Mutations in a minibinder designed against a PaaI family thioesterase

The starting design was a 93-residue minibinder that lay with two helices against a PaaI family thioesterase from Arcanobacterium. All structures and outcomes were computed, not measured, with each effect judged by comparing predicted interfaces.

Target sequence: MAENKIDLEAFTSLSARREFLANLPQLTADFQALLGDDLLRLGLEVHVAGGEMAICSLGVAGFRQHQGICMGGANALLGECAGSFAASLAAPAGKIAIGTDIQMRHLRVTKSGRIYCLARQLRISANSGVYSLRIYREDGELTAAGSHACVFK

Starting binder sequence: SMAERLIFLMEGNLEGMIALAERHVGEMSDEKKRRVLKALIRSAKRLKKFLAKNGTKEQRRKAKRILKKLKKILKKFKKDPNFDIAGALAKIR

A model of the two together, with the target as the first chain:
């Protein structure tokens, strides 16, 4: 089985990141059929699905607070979804991934478009997993950073 | 190249969807099973289309084989709701 590797160079500069993100719509997979209608209603899209890395996105329009700025909770929701999806694919046979912690630092505001979360594996053991989370807006700017932790049962 | 990156990711996505479907199909309603199989077929068609212009001969052949097997699984499930989808999906992986 080929490793689900992404060239980290795609995330080293603003222009490289913008180019990569612009290509993600071609990769929108129909994972919603596996996940159910609730994630579909939130507008979640899965673009990359792997145990080492997953990329998901949400549209900001459904999460604007009164002043027109995407609420910070959307970053945490998106991060939880991306981290949980990657962990589910990494889970040892016969086990499921159960999230235990989400941490998110909100760095920049987003007013429109989509936000993209990259969940990247930091450590997987027989009983637990940890992912780093990085959220980017369409122009490539980093808008949030955090982590997702889970246990495998 | 970007095309090579996209092929790698598309192949990984299809493999991941098949693995998740295999793992969870026993818990699904018949309607959910149908939707999942159709989603797998759509993903395989997208990959095949992208490979037609960007892939190697071997990549195209593999994607075509996977698509054919997925269509066969859906056809068998439509005729027999008790068809072993998980076992058939395991043979694709």
């Amino acid at each position: 089985m080929a490793e689900n590797k992404i060239d980290l160079e795609a995330f080293t500069s603003l222009s490289a990141r913008r180019e990569f993100l612009a290509n993600l719509p071609q990769l929108t997979a129909d994972f919603q059929a596996l996940l159910g209608d609730d994630l579909l209603r939130l507008g979640l899209e899965v673009h990359v699905a792997g145990g080492e890395m997953a990329i998901c996105s949400l549209g900001v329009a459904g999460f604007r607070q009164h002043q027109g700025i995407c609420m910070g909770g959307a970053n945490a929701l998106l991060g939880e979804c991306a981290g949980s999806f990657a962990a589910s694919l990494a889970a040892p046979a016969g086990k499921i991934a159960i999230g235990t912690d989400i941490q998110m630092r909100h760095l920049r505001v987003t007013k429109s478009g989509r936000i993209y979360c990259l969940a990247r594996q930091l450590r997987i053991s027989a009983n637990s997993g940890v992912y780093s989370l990085r959220i980017y807006r369409e122009d490539g700017e980093l808008t949030a950073a955090g982590s997702h932790a889970c246990v495998f049962k | 190249s970007m095309a090579e990156r996209l092929i790698f990711l598309m192949e990984g996505n299809l493999e991941g969807m098949i693995a998740l479907a295999e793992r969870h199909v026993g818990e699904m309603s018949d309607e959910k099973k149908r939707r999942v199989l159709k989603a797998l077929i759509r993903s395989a068609k997208r990959l095949k289309k992208f490979l037609a212009k960007n892939g190697t001969k071997e990549q195209r052949r593999k994607a075509k084989r996977i698509l054919k097997k997925l269509k066969k699984i859906l056809k068998k499930f439509k005729k027999d709701p008790n068809f072993d989808i998980a076992g058939a999906l395991a043979k694709i992986r």

Helix 1 of the binder made most of the contacts. Its Leu9, Met17 and Leu20 covered a hydrophobic stretch of the target that included Phe20, Leu27, Phe31, Leu34, Val48 and Leu89, while its Asn13 hydrogen-bonded to the target backbone. Helix 2 lay over target Asp30, Ala33 and Leu34. Each round was compared with the parent sequence, meaning the best design up to that point.

Round 1. N13Q+R35Q altered both helices. Asn13 had hydrogen-bonded to the backbone of target Leu27, His47 and Ala49 and rested on Phe31 and Val48, whereas Arg35 only grazed target Ala33. Predicted affinity decreased sharply, and the variant could not be placed reliably. Glutamine keeps the amide but holds it one carbon farther out, which may have spoiled the hydrogen-bond geometry at position 13.

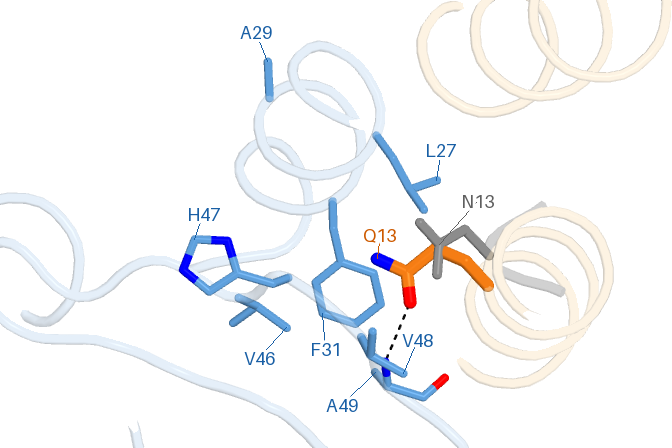
N13Q near target Leu27, His47 and Ala49, with the old side chain gray, the new one orange and target residues blue. Here and below, any dashes link polar atoms that lie close in one sampled model; a bond that most other predictions lack is treated as absent in the text.

Round 2. R5M+L6I+K32S replaced Arg5, which formed a salt bridge with target Asp7, Leu6, which lay against target Asn23 and Leu27, and Lys32, which brushed target Ala33 and Leu34. The variant was expected to be a much weaker binder. No dependable complex emerged. Losing the charge pair or putting a β-branched residue into helix 1 could each have contributed.

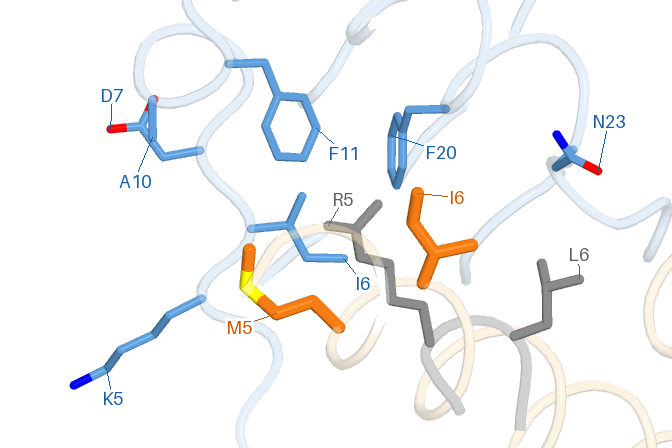
R5M and L6I near target Asp7, Phe20 and Asn23.

Round 3. In F8L+R35F+R42K, the outgoing residues were Phe8, resting on target Glu3, Arg35, at the edge of target Ala33, and Arg42, salt-bridged to target Asp30. Predicted binding was essentially unchanged, and the parent sequence was kept. Leu8 hardly reached target Lys5, and Lys42 had no stable partner. Phe35 settled on target Ala33, which binder Val36 ceased to cover. Either the salt bridge contributed little or the new packing offset its loss.

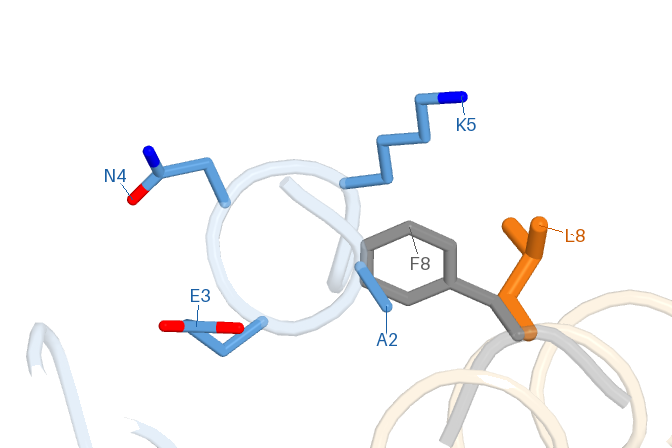
F8L near target Glu3, Asn4 and Lys5.

Round 4. G16S+S43V enlarged two small residues. Gly16 in helix 1 had made only glancing contact with target Phe31 and Leu89, as had Ser43 in helix 2 with target Asp30. Predicted affinity increased, and both mutations were carried forward in the new parent sequence. Ser16 hydrogen-bonded to the backbone of target Ala49 and packed against Ala49 and Leu89, while Val43 met target Leu27 and Asp30. Both seem to have filled unused space, although their contributions could not be separated.

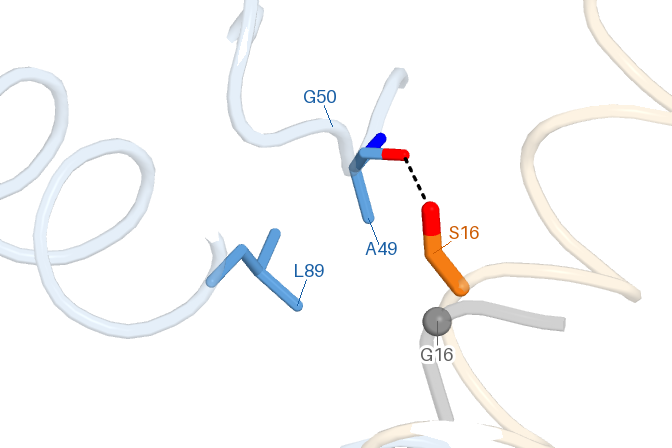
G16S near target Ala49, Gly50 and Leu89.

Round 5. L6F+M17Y+R23V involved three helix 1 positions. In the parent sequence, Leu6 touched target Asn23, Met17 lay across target Asp30 and Phe31, and Arg23 hydrogen-bonded to the backbone of target Ser88. The result was a poorer predicted binder. Phe6 extended its contacts to target Gln26 and Leu27, and Tyr17 reached target Leu34 and hydrogen-bonded to the Asp30 backbone, while Val23 held no lasting contact. These contacts did not clearly explain the decline, though rigid rings may have fitted less comfortably than the side chains they replaced.

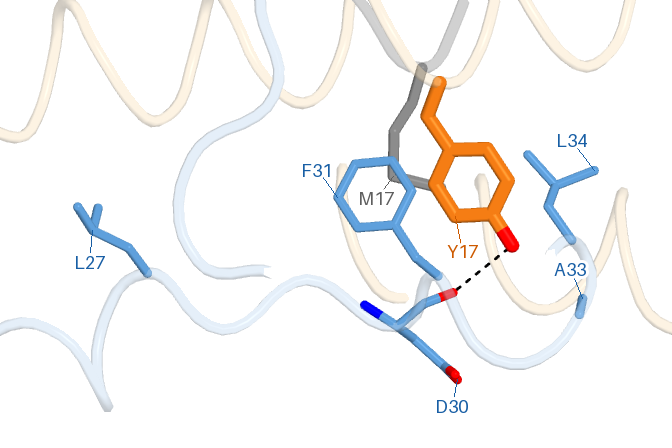
M17Y near target Asp30, Phe31 and Leu34.

Round 6. L6F+L9P+R23H exchanged Leu6, beside target Asn23, Leu9, seated on target Phe20 and Val48, and Arg23, bonded to the target Ser88 backbone. Predicted binding was greatly reduced, with no trustworthy placement of the binder. Proline was the likeliest cause, since it lacks the backbone NH that a helix needs and cannot reproduce leucine's hydrophobic reach.

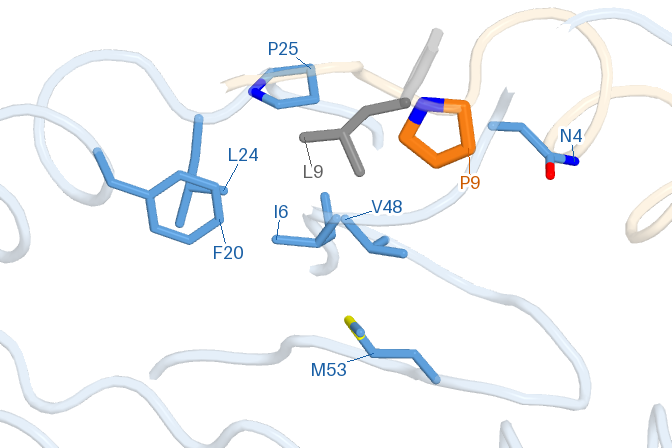
L9P near target Phe20, Val48 and Met53.

Round 7. L9V+R23M shortened the leucine that contacted target Phe20 and Val48 and removed the arginine that bonded to target Ser88. This variant was expected to be a weaker binder. Val9 touched target Leu27 and Val48 but no longer Phe20, Met23 only skimmed target Ser88, and binder Asn13 gained a contact with target Ala29. Valine was probably too short to span the patch that leucine had covered.

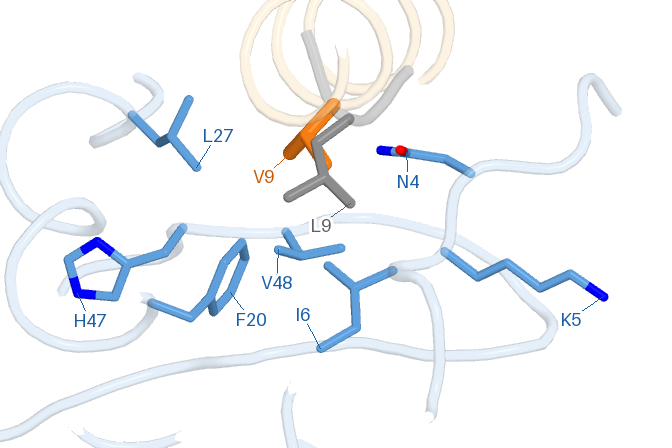
L9V near target Phe20, Leu27 and Val48.

Round 8. M17L+L20R changed neighboring turns of helix 1, where Met17 had covered target Asp30 and Phe31, and Leu20 had nestled among target Phe31, Leu34 and Leu89. Predicted affinity decreased steeply. The binding mode became uncertain, plausibly because arginine brought a charge into a hydrophobic cluster, although the branched leucine at 17 may also have fitted poorly.

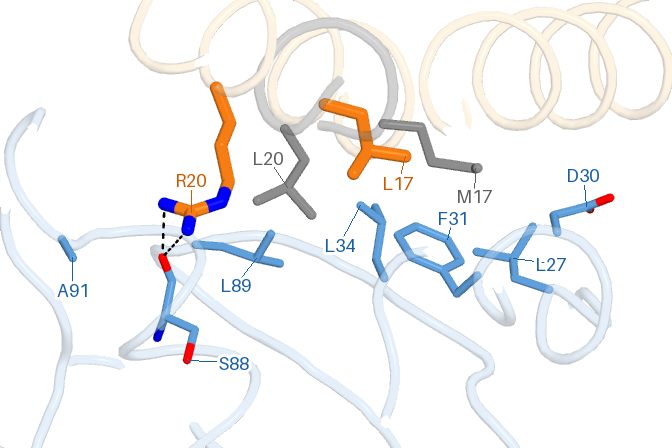
L20R and M17L near target Phe31, Leu34 and Leu89.

Round 9. L6V+L9Q substituted the leucines lying against target Asn23 (position 6) and target Phe20 and Val48 (position 9). Predicted binding was reduced. Neither new residue kept a consistent hold on the target. Binder Met2 also lost target Glu19, and binder Ala39 lost target Asp30. A shorter side chain at 6 and a polar one at 9 apparently loosened the start of helix 1.

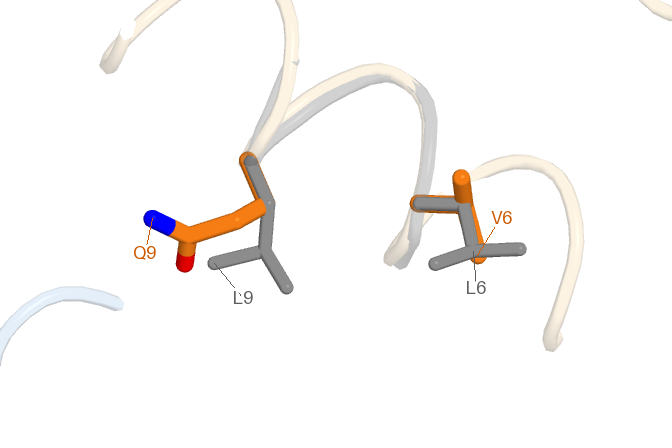
L9Q and L6V, with the old binder laid onto the new pose and no target residue close enough to be drawn.

Round 10. M2D+F8L+N13E affected Met2, which leaned on target Glu19, Phe8, which leaned on target Glu3, and Asn13, which touched target Leu27 and bonded to the His47 and Ala49 backbone. The variant was a far poorer predicted binder and had no well-defined position on the target. Glutamate is longer than asparagine and its carboxylate cannot donate hydrogen bonds, while Asp2 may have been repelled by target Glu19. F8L was less suspect, having appeared in round 3 without a net penalty.

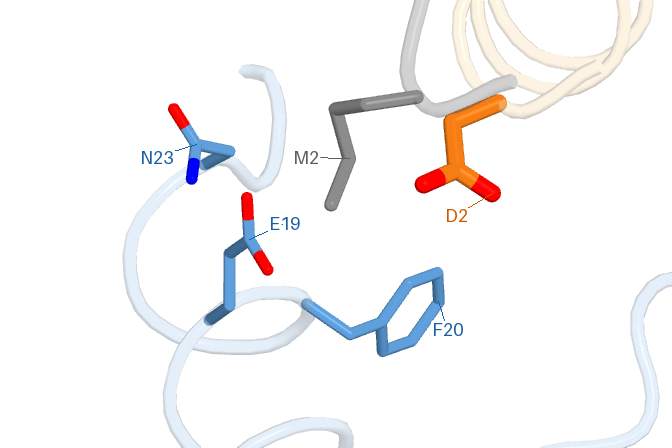
M2D near target Glu19, Phe20 and Asn23, with the variant laid onto the earlier design's pose.

Round 11. F8H+L9W+M17Y placed aromatic residues where Phe8 had met target Glu3, Leu9 target Phe20 and Val48, and Met17 target Asp30 and Phe31. Predicted affinity decreased markedly. His8 scarcely reached target Asn4, Trp9 contacted target Phe20, Leu27 and Val48, and Tyr17 lay on target Phe31 and Ala49. Meanwhile, binder Arg5 lost target Ile6, and binder Leu6 lost target Asn23. The bulky rings may have propped helix 1 away from the surface.

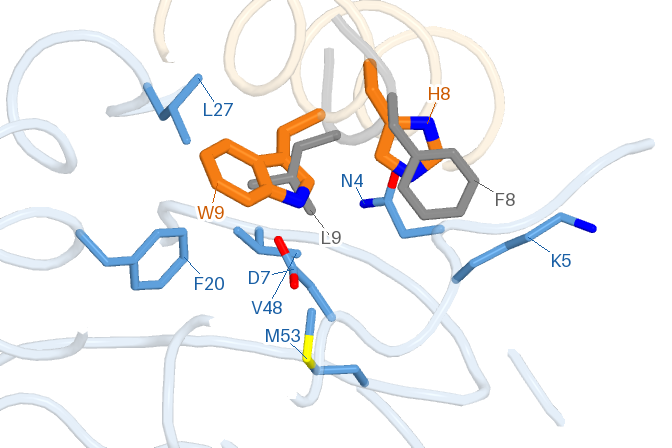
L9W and F8H near target Asn4, Phe20, Leu27 and Val48.

Round 12. V36K+A39D introduced charges into helix 2, where Val36 had rested on target Ala33 and Ala39 on target Asp30. A much weaker binder was predicted. Lys36 hydrogen-bonded to the backbone of target Asp30, but Asp39 sat close to that residue's negative charge. The binder shifted, and its Arg23 lost the bond to target Ser88. Repulsion between the aspartates offered the simplest explanation.

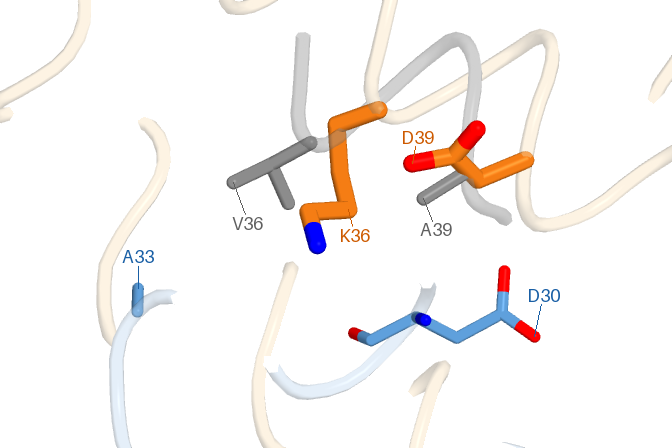
A39D and V36K near target Asp30 and Ala33.

Round 13. L9D+A39F+R42L replaced Leu9, on target Phe20 and Val48, along with Ala39 and Arg42, which respectively packed against and formed a salt bridge with target Asp30. Predicted binding was severely reduced, and no reliable arrangement was found. Aspartate at 9 would be costly to bury against nonpolar side chains, and target Asp30 may have been both crowded by the phenylalanine and deprived of a charge partner.

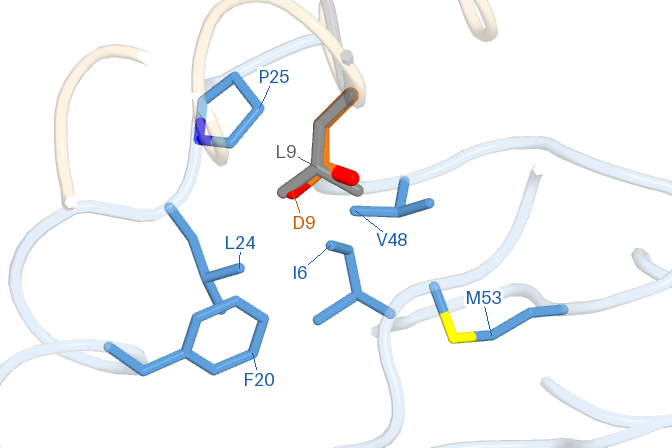
L9D near target Phe20, Val48 and Met53, with the variant laid onto the earlier design's pose.

Round 14. L20D+K32N+V43I altered Leu20, amid target Phe31, Leu34 and Leu89, Lys32, just within reach of target Ala33, and Val43, against target Leu27 and Asp30. Predicted affinity decreased substantially, leaving the complex unresolved. Taken with round 8, this suggested that the site around position 20 rejects either charge. The effect of the milder V43I could not be judged.

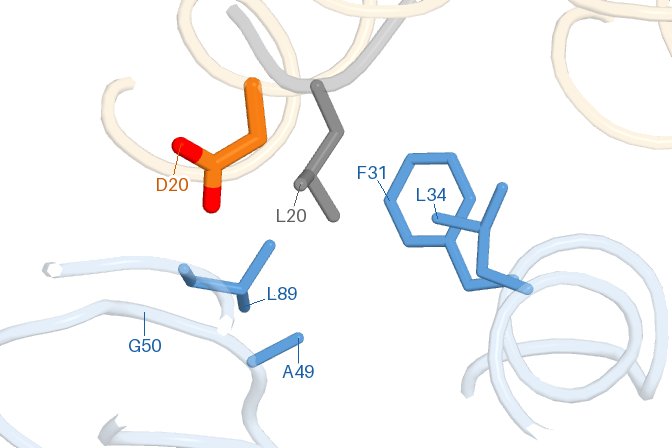
L20D near target Phe31, Leu34 and Leu89.

Round 15. M17E+R23L+M28Q changed Met17, over target Asp30 and Phe31, Arg23, bonded to the target Ser88 backbone, and Met28, a loop residue that grazed target Leu34. This design was expected to be a considerably weaker binder, and it could not be positioned with confidence. Glutamate at 17 would have set a negative charge beside target Asp30 and removed nonpolar cover from Phe31.

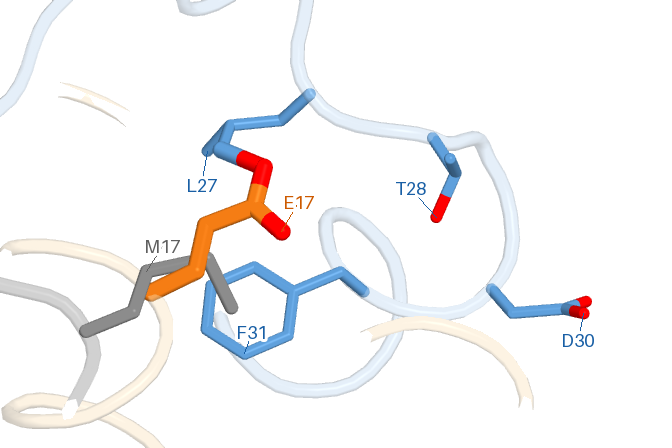
M17E near target Leu27, Asp30 and Phe31.

Round 16. F8S+R23Q+V36A trimmed three side chains: Phe8 on target Glu3, Arg23 at the target Ser88 backbone and Val36 on target Ala33. Predicted binding was improved, and this variant became the parent sequence. Ser8 only brushed target Glu3 and Asn4, Ala36 did the same at target Ala33 and Leu34, and Gln23 had no persistent contact. Elsewhere, binder Met17 gained target Leu34, and binder His24 gained target Leu35. Less bulk at the rim may have let the hydrophobic face settle more closely. The Arg23 hydrogen bond appeared dispensable, making it a doubtful explanation for earlier losses.

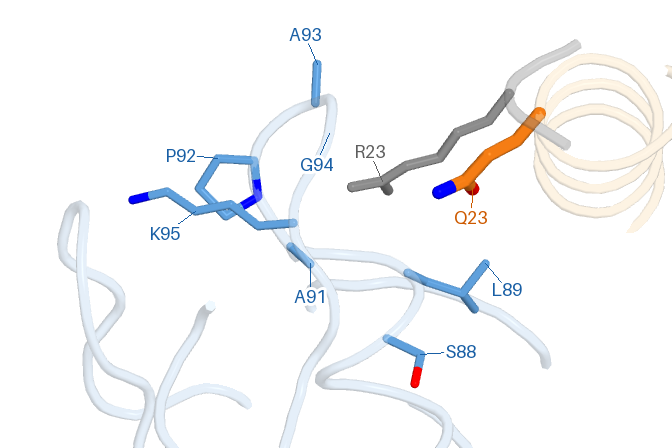
R23Q near target Ser88, Leu89 and Ala91.

The best design overall came from round 16 and carried F8S+G16S+R23Q+V36A+S43V. It was a far better predicted binder than the starting design, and its interface was modelled with confidence.

Final binder sequence: SMAERLISLMEGNLESMIALAEQHVGEMSDEKKRRALKALIRVAKRLKKFLAKNGTKEQRRKAKRILKKLKKILKKFKKDPNFDIAGALAKIR

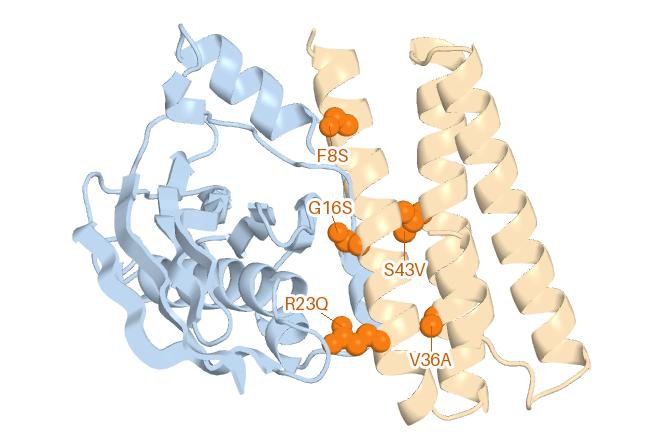
The whole final complex, with the target pale blue, the binder pale orange and side chains that differ from the start shown as orange spheres.

No mutation was tested alone, so the preferences at individual positions remained inferences. On helix 1, the predictions favored leucine at binder position 9 against target Phe20 and Val48, a flexible methionine at 17 across target Leu27, Asp30, Phe31 and Leu34, and leucine at 20 against target Leu34 and Leu89. They also favored keeping Leu6 beside target Asn23. Between the hydrophobic anchors, short polar side chains suited the target backbone, with Asn13 bonding to His47 and Ala49, and Ser16 to Ala49.

On helix 2, the favored arrangement surrounded target Asp30 with a small Ala39, a nonpolar Val43 and salt bridges from Arg42 and Arg46, although a variant with lysine at 42 showed no net loss. Rim positions 8, 23 and 36 accepted smaller residues that made little contact. The predictions disfavored charges at 9, 17 and 20, acidic residues facing target Asp30, longer side chains at 13, proline within helix 1, and large rings at 9 and 17, even where those rings added contacts.